# A helical minibinder against a Bacteroidota PIN domain protein

Target, a PIN domain-containing protein from Bacteroidota: MNYLLDTHYLLWTIADTKKISKKTKDIITNSENTIIISSISFWVISGLAIEDIPQICTQMGFYIEPLSHTDSITYHHLKPDYHKDPFDKMLIWQALCNNYTLVTNDEKIKQYKALGLKIL

Starting minibinder, 90 residues: SMSDATPAERHYMRMIALLVEKKRAETDPKKKKEIDDEIVTQFRLLIRALKAGGNDPASVAAAKEFLRKQYGKLQGKGEAAKEILAFINQ

Predicted complex (target, then binder):
């Protein structure tokens, strides 16, 4: 299964796993699952004093999803606008375009299930 | 040797060591179990990191040496000790 972590779950997996439910921990720790981290999340956390997070992600076997020009130019097709945060909307769009299950606890993002977004 | 571990492997080894000491200092059985569950999580993330590095023999040997010390401190108690023992005996 292909799971895209939102930015909070990325940070929790590295630094504070007690905030993650047992079910989601079991998914993230299972090496048969593909864990995807968006380059958007690295941009969001840039300026924190943890610049080695991308290296840690690759060394854990997480796949880093770049922001493609196709995804970036087409994301305006994400309608309706249930959520106003452009960074979260880009993560949602990447998950939809790549058929990833988005790992998030954000209640506003869950409204995108109506568009076929798979959420854990 | 920790010098044979990648940064990700060293990170989770450090987390395991800290949590093992926290478990040893805790007296409440319910809190001990919660800490033990966190040790299991860090251990499984360490295993994921080792696998991502191709299970390099030097990295695996360093991890096993480290984990034998942690297993001893756990005194064979809890799910973390069971999973660690299974790995070091492979």
């Amino acid at each position: 299964m292909n799971y895209l972590l939102d930015t909070h779950y990325l940070l929790w997996t590295i630094a504070d796993t007690k905030k993650i439910s047992k079910k989601t921990k079991d998914i993230i720790t299972n090496s048969e699952n593909t864990i995807i981290i968006s380059s958007i999340s690295f941009w969001v956390i840039s300026g924190l004093a943890i610049e080695d997070i991308p290296q840690i992600c690759t060394q854990m076997g997480f796949y880093i999803e770049p922001l493609s020009h196709t995804d970036s130019i087409t994301y305006h097709h994400l309608k309706p606008d249930y959520h106003k945060d452009p960074f979260d909307k880009m993560l949602i769009w990447q998950a939809l375009c790549n058929n990833y299950t988005l790992v998030t606890n954000d209640e506003k993002i869950k409204q995108y299930k109506a568009l076929g977004l798979k959420i854990l | 040797s920790m010098s044979d571990a990648t940064p990700a492997e060293r990170h989770y080894m450090r987390m395991i060591a800290l949590l093992v000491e926290k478990k040893r200092a805790e007296t409440d059985p319910k809190k001990k179990k919660e800490i033990d569950d966190e040790i299991v999580t860090q251990f499984r993330l360490l295993i994921r990191a080792l696998k991502a590095g191709g299970n390099d023999p030097a990295s695996v040997a360093a991890a096993k040496e480290f984990l034998r010390k942690q297993y001893g401190k756990l005194q064979g108690k809890g799910e973390a000790a069971k999973e660690i023992l299974a790995f070091i005996n492979q």

The binder presented two helices to the site. Its first helix lay against target Thr13, Ile14, Ile56, Gln59 and Met60. Its second ran from target Thr17 and Lys18, past Lys25 and Thr29, to the loops bearing Ser31 and Phe62.

All structures and binding effects here were computed, and none was checked by experiment.

## The two helices around target Met60

The first candidate, A8Y, replaced a first-helix alanine that packed against target Ile56 and Gln59 and hydrogen-bonded to Gln59 through its backbone. Its predicted binding was judged worse than that of the running best, then the starting design. No reliable pose emerged, suggesting too little room for a ring.

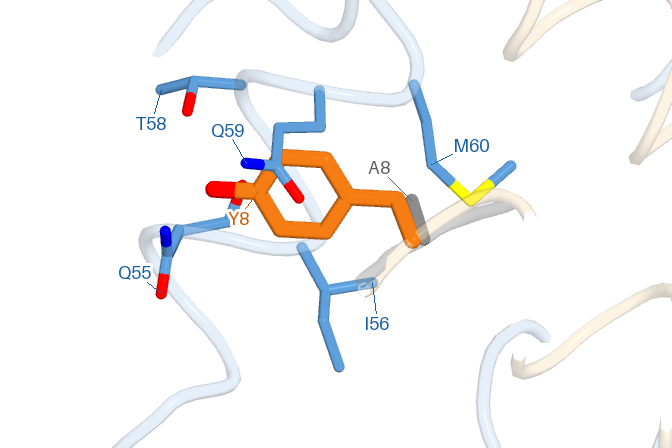
A8Y overlaid on the earlier pose near target Ile56, Gln59 and Met60, with the old side chain gray, the new one orange and target residues blue. Only one of the repeated predictions is pictured each time, with dashes for its possible hydrogen bonds; the discussion ignores those that don't recur across predictions.

K22A removed a first-helix lysine with no persistent target contact. Predicted binding held steady. Ala22 also stayed clear of the target, although binder Ala49 now touched target Met60.

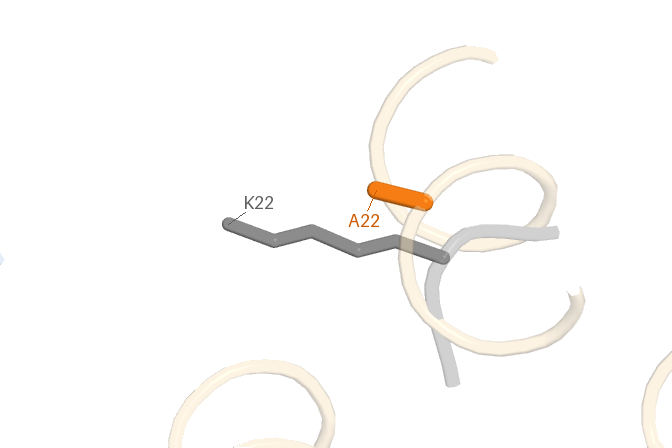
K22A, with no target residue close enough to draw.

R48K altered a second-helix arginine that hydrogen-bonded to the backbones of target Asn30, Asn33 and Met60 and lay against Phe62. Modelled association was disfavored, and the complex had no dependable pose. Lysine kept the charge, but probably could not match the reach and spread of arginine's hydrogen-bond donors.

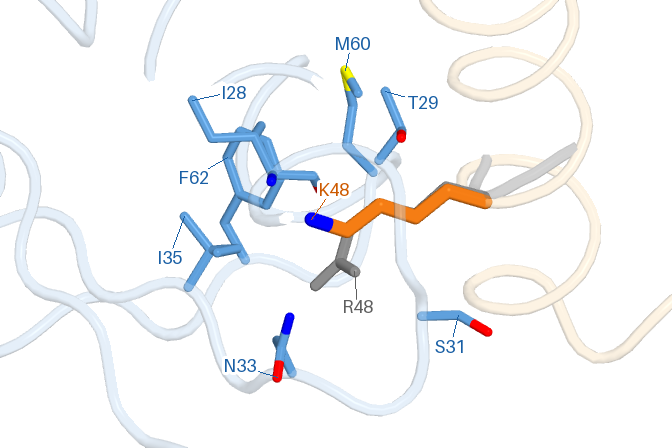
R48K overlaid on the earlier pose near target Asn33, Met60 and Phe62.

R44N replaced a second-helix arginine that formed a salt bridge with target Asp26 and rested on Thr29. By the model's reckoning, it bound about as well as the running best. Asn44 kept only the Thr29 contact, while binder Arg48 gained contacts with target Ile28 and Met60. The bridge seemed dispensable.

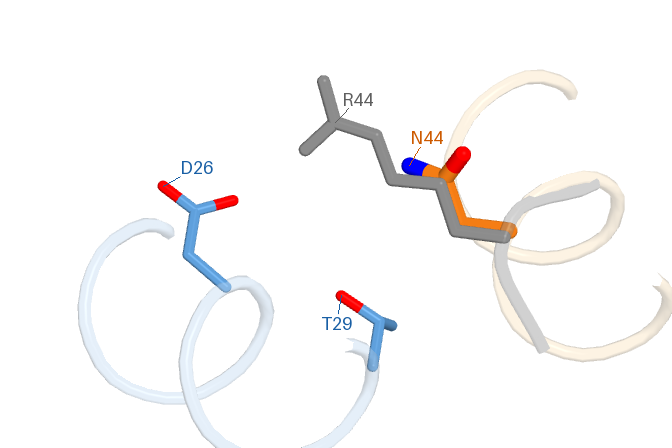
R44N beside target Asp26 and Thr29.

A52L enlarged a second-helix alanine that sat against target Met60. The prediction was weaker binding. No trustworthy pose was found, so crowding by leucine was only a plausible explanation.

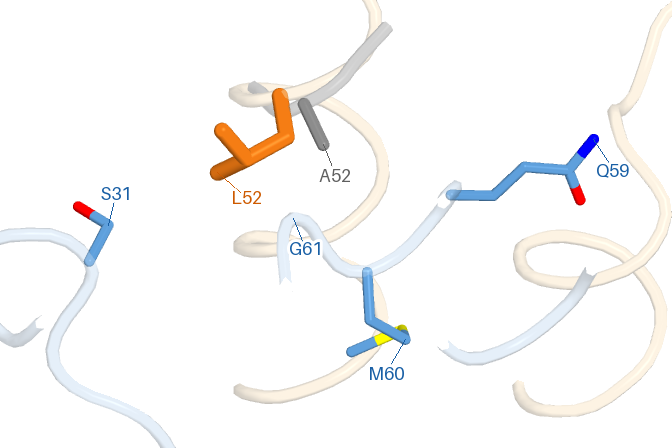
A52L near target Ser31, Gln59, Met60 and Gly61.

## The periphery and the surface around target Thr17

E21K reversed the charge of a first-helix residue without lasting target contacts. Its predicted binding was judged better, and it became the running best. Lys21 made no lasting contact either, so the contacts did not explain the gain.

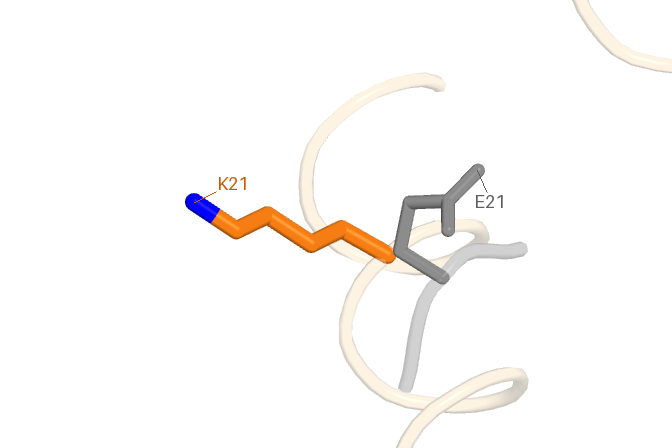
E21K, with no target residue within drawing range.

Q42N shortened a second-helix glutamine that hydrogen-bonded to target Thr17. Predicted binding improved, and the swap was carried forward with E21K. Asn42 kept the bond, while binder Met15 and Leu45 gained packing against target Ala15 and Thr13, respectively. The shorter amide may have let the helices settle closer to the target.

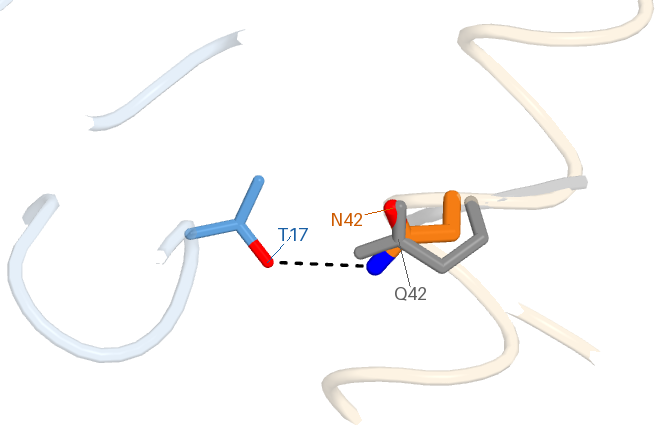
Q42N beside target Thr17.

T41S removed a methyl group from a second-helix threonine packed against target Thr17 and Lys25. Modelled association was disfavored relative to the running best. Ser41 only grazed those residues and Thr29, suggesting that the methyl had filled useful space.

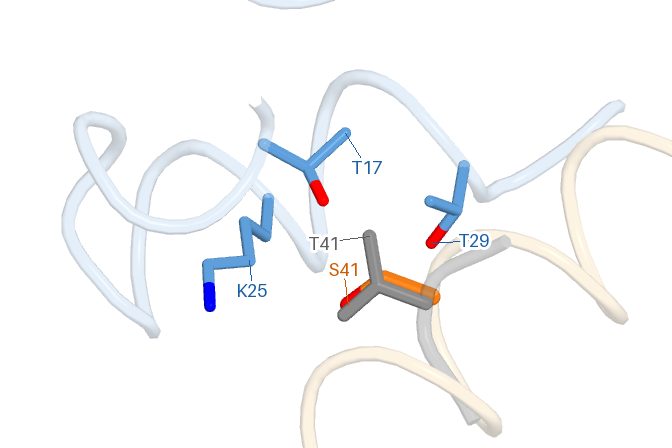
T41S among target Thr17, Lys25 and Thr29.

## Polar contacts and packing across the site

One candidate combined E38S and R48H on the second helix. Glu38 had packed against and hydrogen-bonded to target Thr17 and Lys18, and formed a salt bridge with Lys25. Arg48 had spanned target Asn30, Asn33, Met60 and Phe62. By the model's reckoning, this was a far weaker binder.

Ser38 merely brushed Thr17 and Lys18. His48 touched Ser31 and Met60, keeping the Met60 backbone bond but losing those to Asn30 and Asn33. Both polar networks had thinned, so neither swap could be blamed alone.

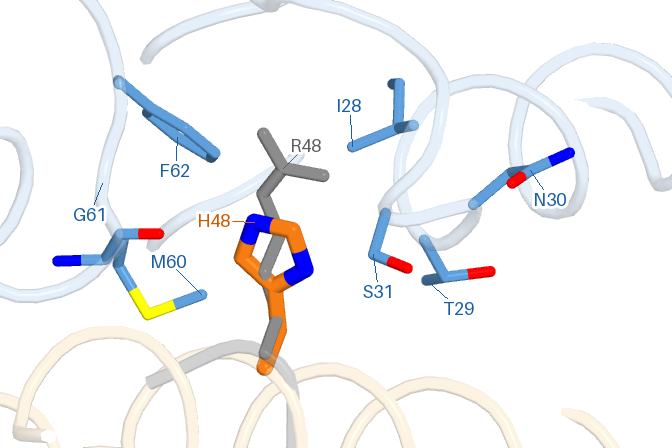
R48H near target Asn30, Ser31, Met60 and Phe62.

A8E introduced an acid where alanine lay against target Ile56, Gln59 and Met60. The predicted verdict was far worse. No reliable pose emerged; glutamate was probably too large, and burying its charge could have added to the cost.

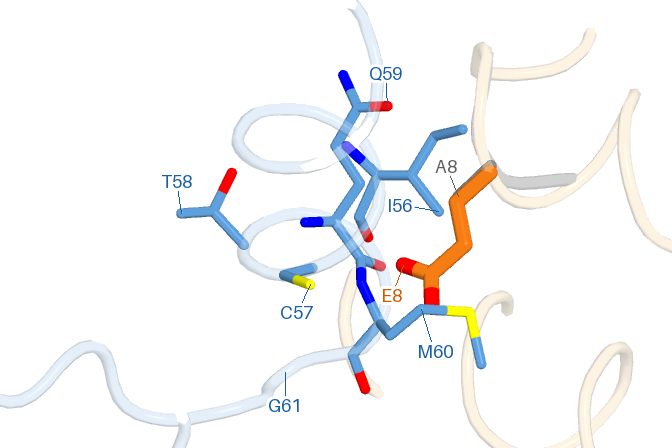
A8E overlaid on the earlier pose near target Ile56, Gln59 and Met60.

P7L and L45F were tested together. First-helix Pro7 had touched target Gln55 and Gln59, and second-helix Leu45 had touched Thr13, Thr29 and Met60. Predicted binding was judged about equivalent.

Leu7 packed against target Asp52, Gln55 and Ile56 and made a backbone hydrogen bond to Gln59. Phe45 added Thr17 and Ile28, and binder Arg48 also reached Ile28. However, binder Glu38 and Ala49 lost packing on Thr17 and Met60, respectively, so gains and losses may have cancelled.

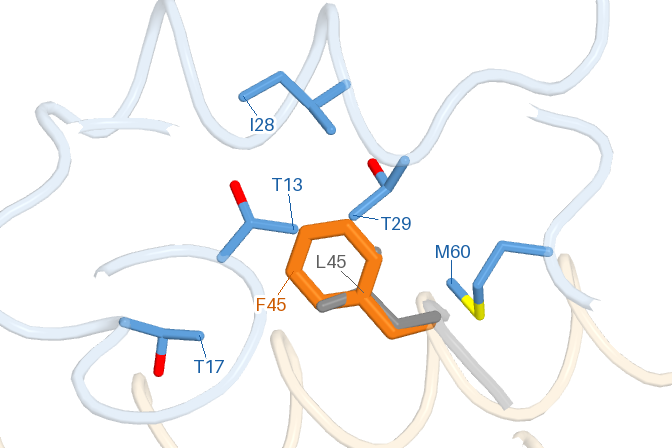
L45F among target Thr13, Thr17, Ile28, Thr29 and Met60.

N42S and K51R changed two second-helix residues: the asparagine bonded to target Thr17, and a lysine then just skimming target Ser31. Predicted binding deteriorated. Arg51 hydrogen-bonded to Ser31, but Ser42 lost steady contact and binder Met15 left target Ala15. Serine may have been too short, although the pairing left the cause uncertain.

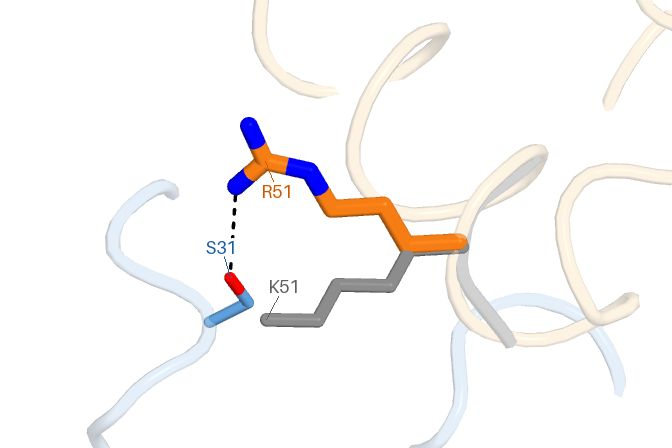
K51R beside target Ser31.

## The first helix, from target Thr13 to Gln59

Y12F removed the hydroxyl from a tyrosine that hydrogen-bonded to the target Thr13 backbone and packed against Met60. Modelled association was on par with the running best. Phe12 lost the bond but stayed on Met60, while binder Ala8 and Arg48 no longer packed there. The hydroxyl appeared unnecessary.

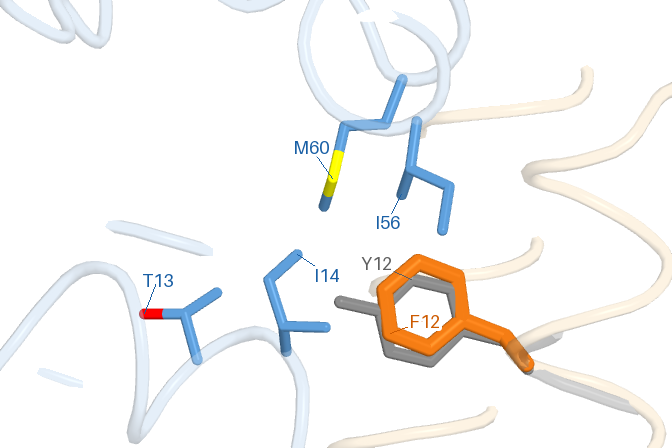
Y12F near target Thr13, Ile14, Ile56 and Met60.

Y12H put a smaller, more polar ring in place of that same tyrosine. By the model's reckoning, it bound far more weakly. His12 still touched target Met60, but binder Pro7, Ala8 and Met15 lost packing against target Gln55, Met60 and Ala15, respectively. Since phenylalanine also lacked the Thr13 bond, ring size and hydrophobicity probably mattered more.

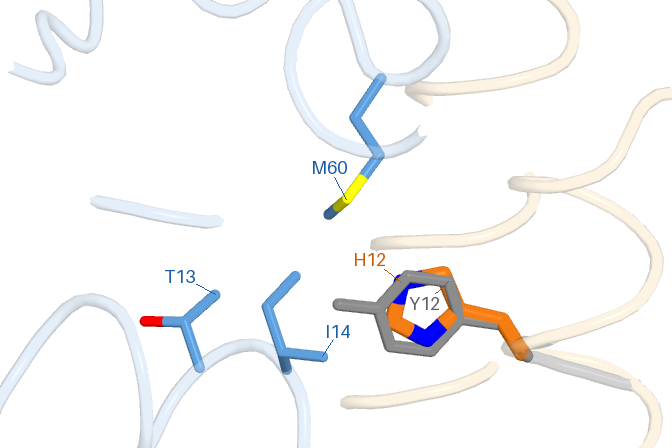
Y12H near target Thr13, Ile14 and Met60.

P7L returned alongside L18R. Pro7 had rested on target Gln55 and Gln59, whereas Leu18 had no sustained target contact. The prediction was better binding, and both swaps joined the running best.

Leu7 again covered target Asp52, Gln55 and Ile56 and bonded to Gln59 through a backbone group, something proline's lack of an amide hydrogen can restrict. Arg18 made no steady contact, and binder Arg48 lost its bond to the Met60 backbone. Broader packing may have helped, but neither swap was tested alone.

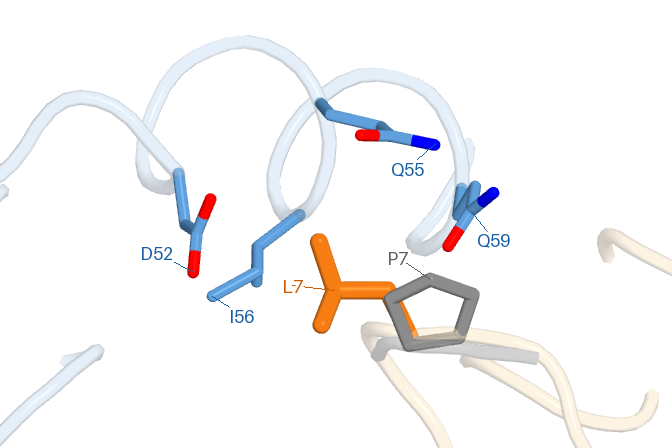
P7L beside target Asp52, Gln55, Ile56 and Gln59.

## The flanks of the site and the binder's N-terminus

E38D shortened the glutamate that engaged target Thr17, Lys18 and Lys25. Its predicted binding was judged about the same. Asp38 kept the packing and hydrogen bonds at Thr17 and Lys18 but lost the Lys25 salt bridge, which therefore seemed nonessential. Binder Arg48 gained a bond to the target Ile28 backbone.

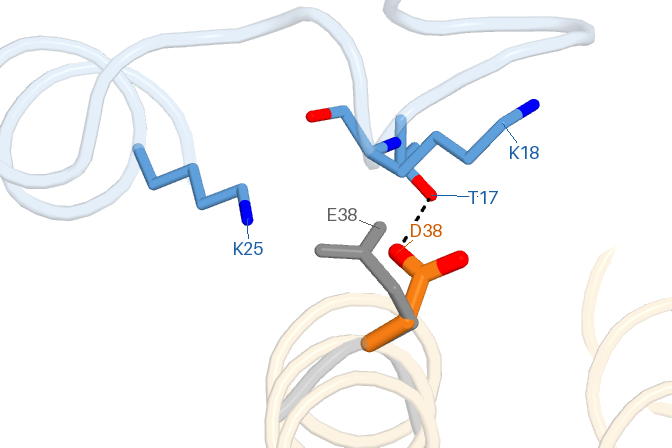
E38D near target Thr17, Lys18 and Lys25.

A8H replaced the alanine nestled against target Ile56, Gln59 and Met60. Predicted binding fell sharply, and no dependable pose was found. As with tyrosine and glutamate, excess bulk was the likeliest cause.

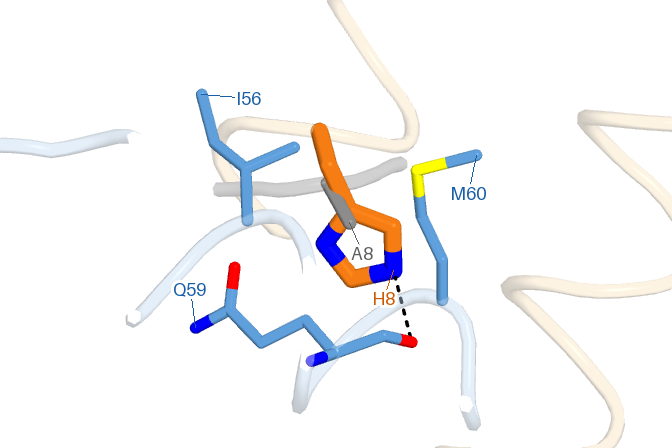
A8H overlaid on the earlier pose near target Ile56, Gln59 and Met60.

S3A changed a serine in the binder's N-terminal loop that had no stable target contact. Modelled association was on par with the running best. Ala3 likewise stayed off the interface.

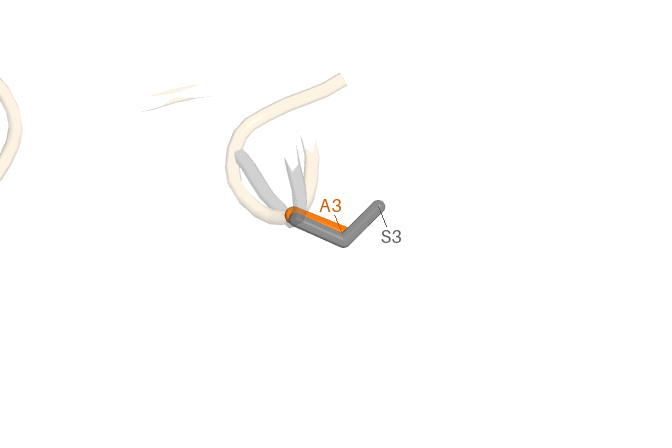
S3A, with no target residue near enough to show.

## What this target wants from a binder

The overall best design carried P7L, L18R, E21K and Q42N. It had a confidently modelled interface and was predicted to bind far better than the start.

Its sequence: SMSDATLAERHYMRMIARLVKKKRAETDPKKKKEIDDEIVTNFRLLIRALKAGGNDPASVAAAKEFLRKQYGKLQGKGEAAKEILAFINQ

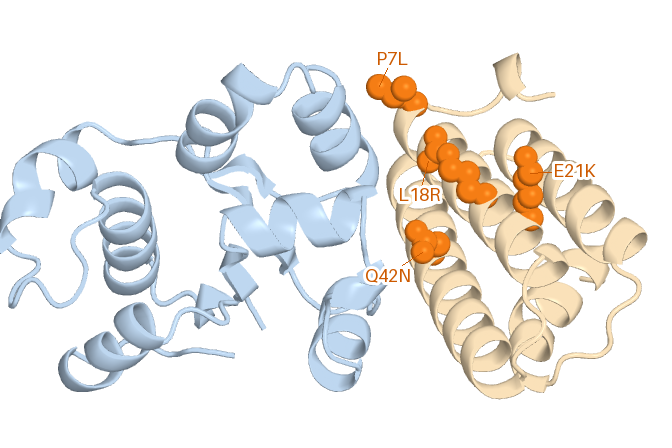
The final complex, with the target pale blue, the binder pale orange and side chains differing from the start as orange spheres.

Around target Met60, the predictions favored small alanines at binder positions 8 and 52, and tyrosine or phenylalanine at 12. Binder Leu45 and Ala49 completed this packing, with Arg48 reaching the neighboring target loop backbone.

Around target Thr17, they favored threonine at binder position 41 and asparagine at 42, and accepted either acid at 38. The salt bridges to target Lys25 and Asp26 each appeared expendable. Binder Lys21 and the Leu7–Arg18 pair were also favored, although the contacts did not explain the basic residues.

The predictions argued against larger side chains at binder positions 8 and 52, histidine at 12, serine at 41, and giving up arginine at 48, even for lysine.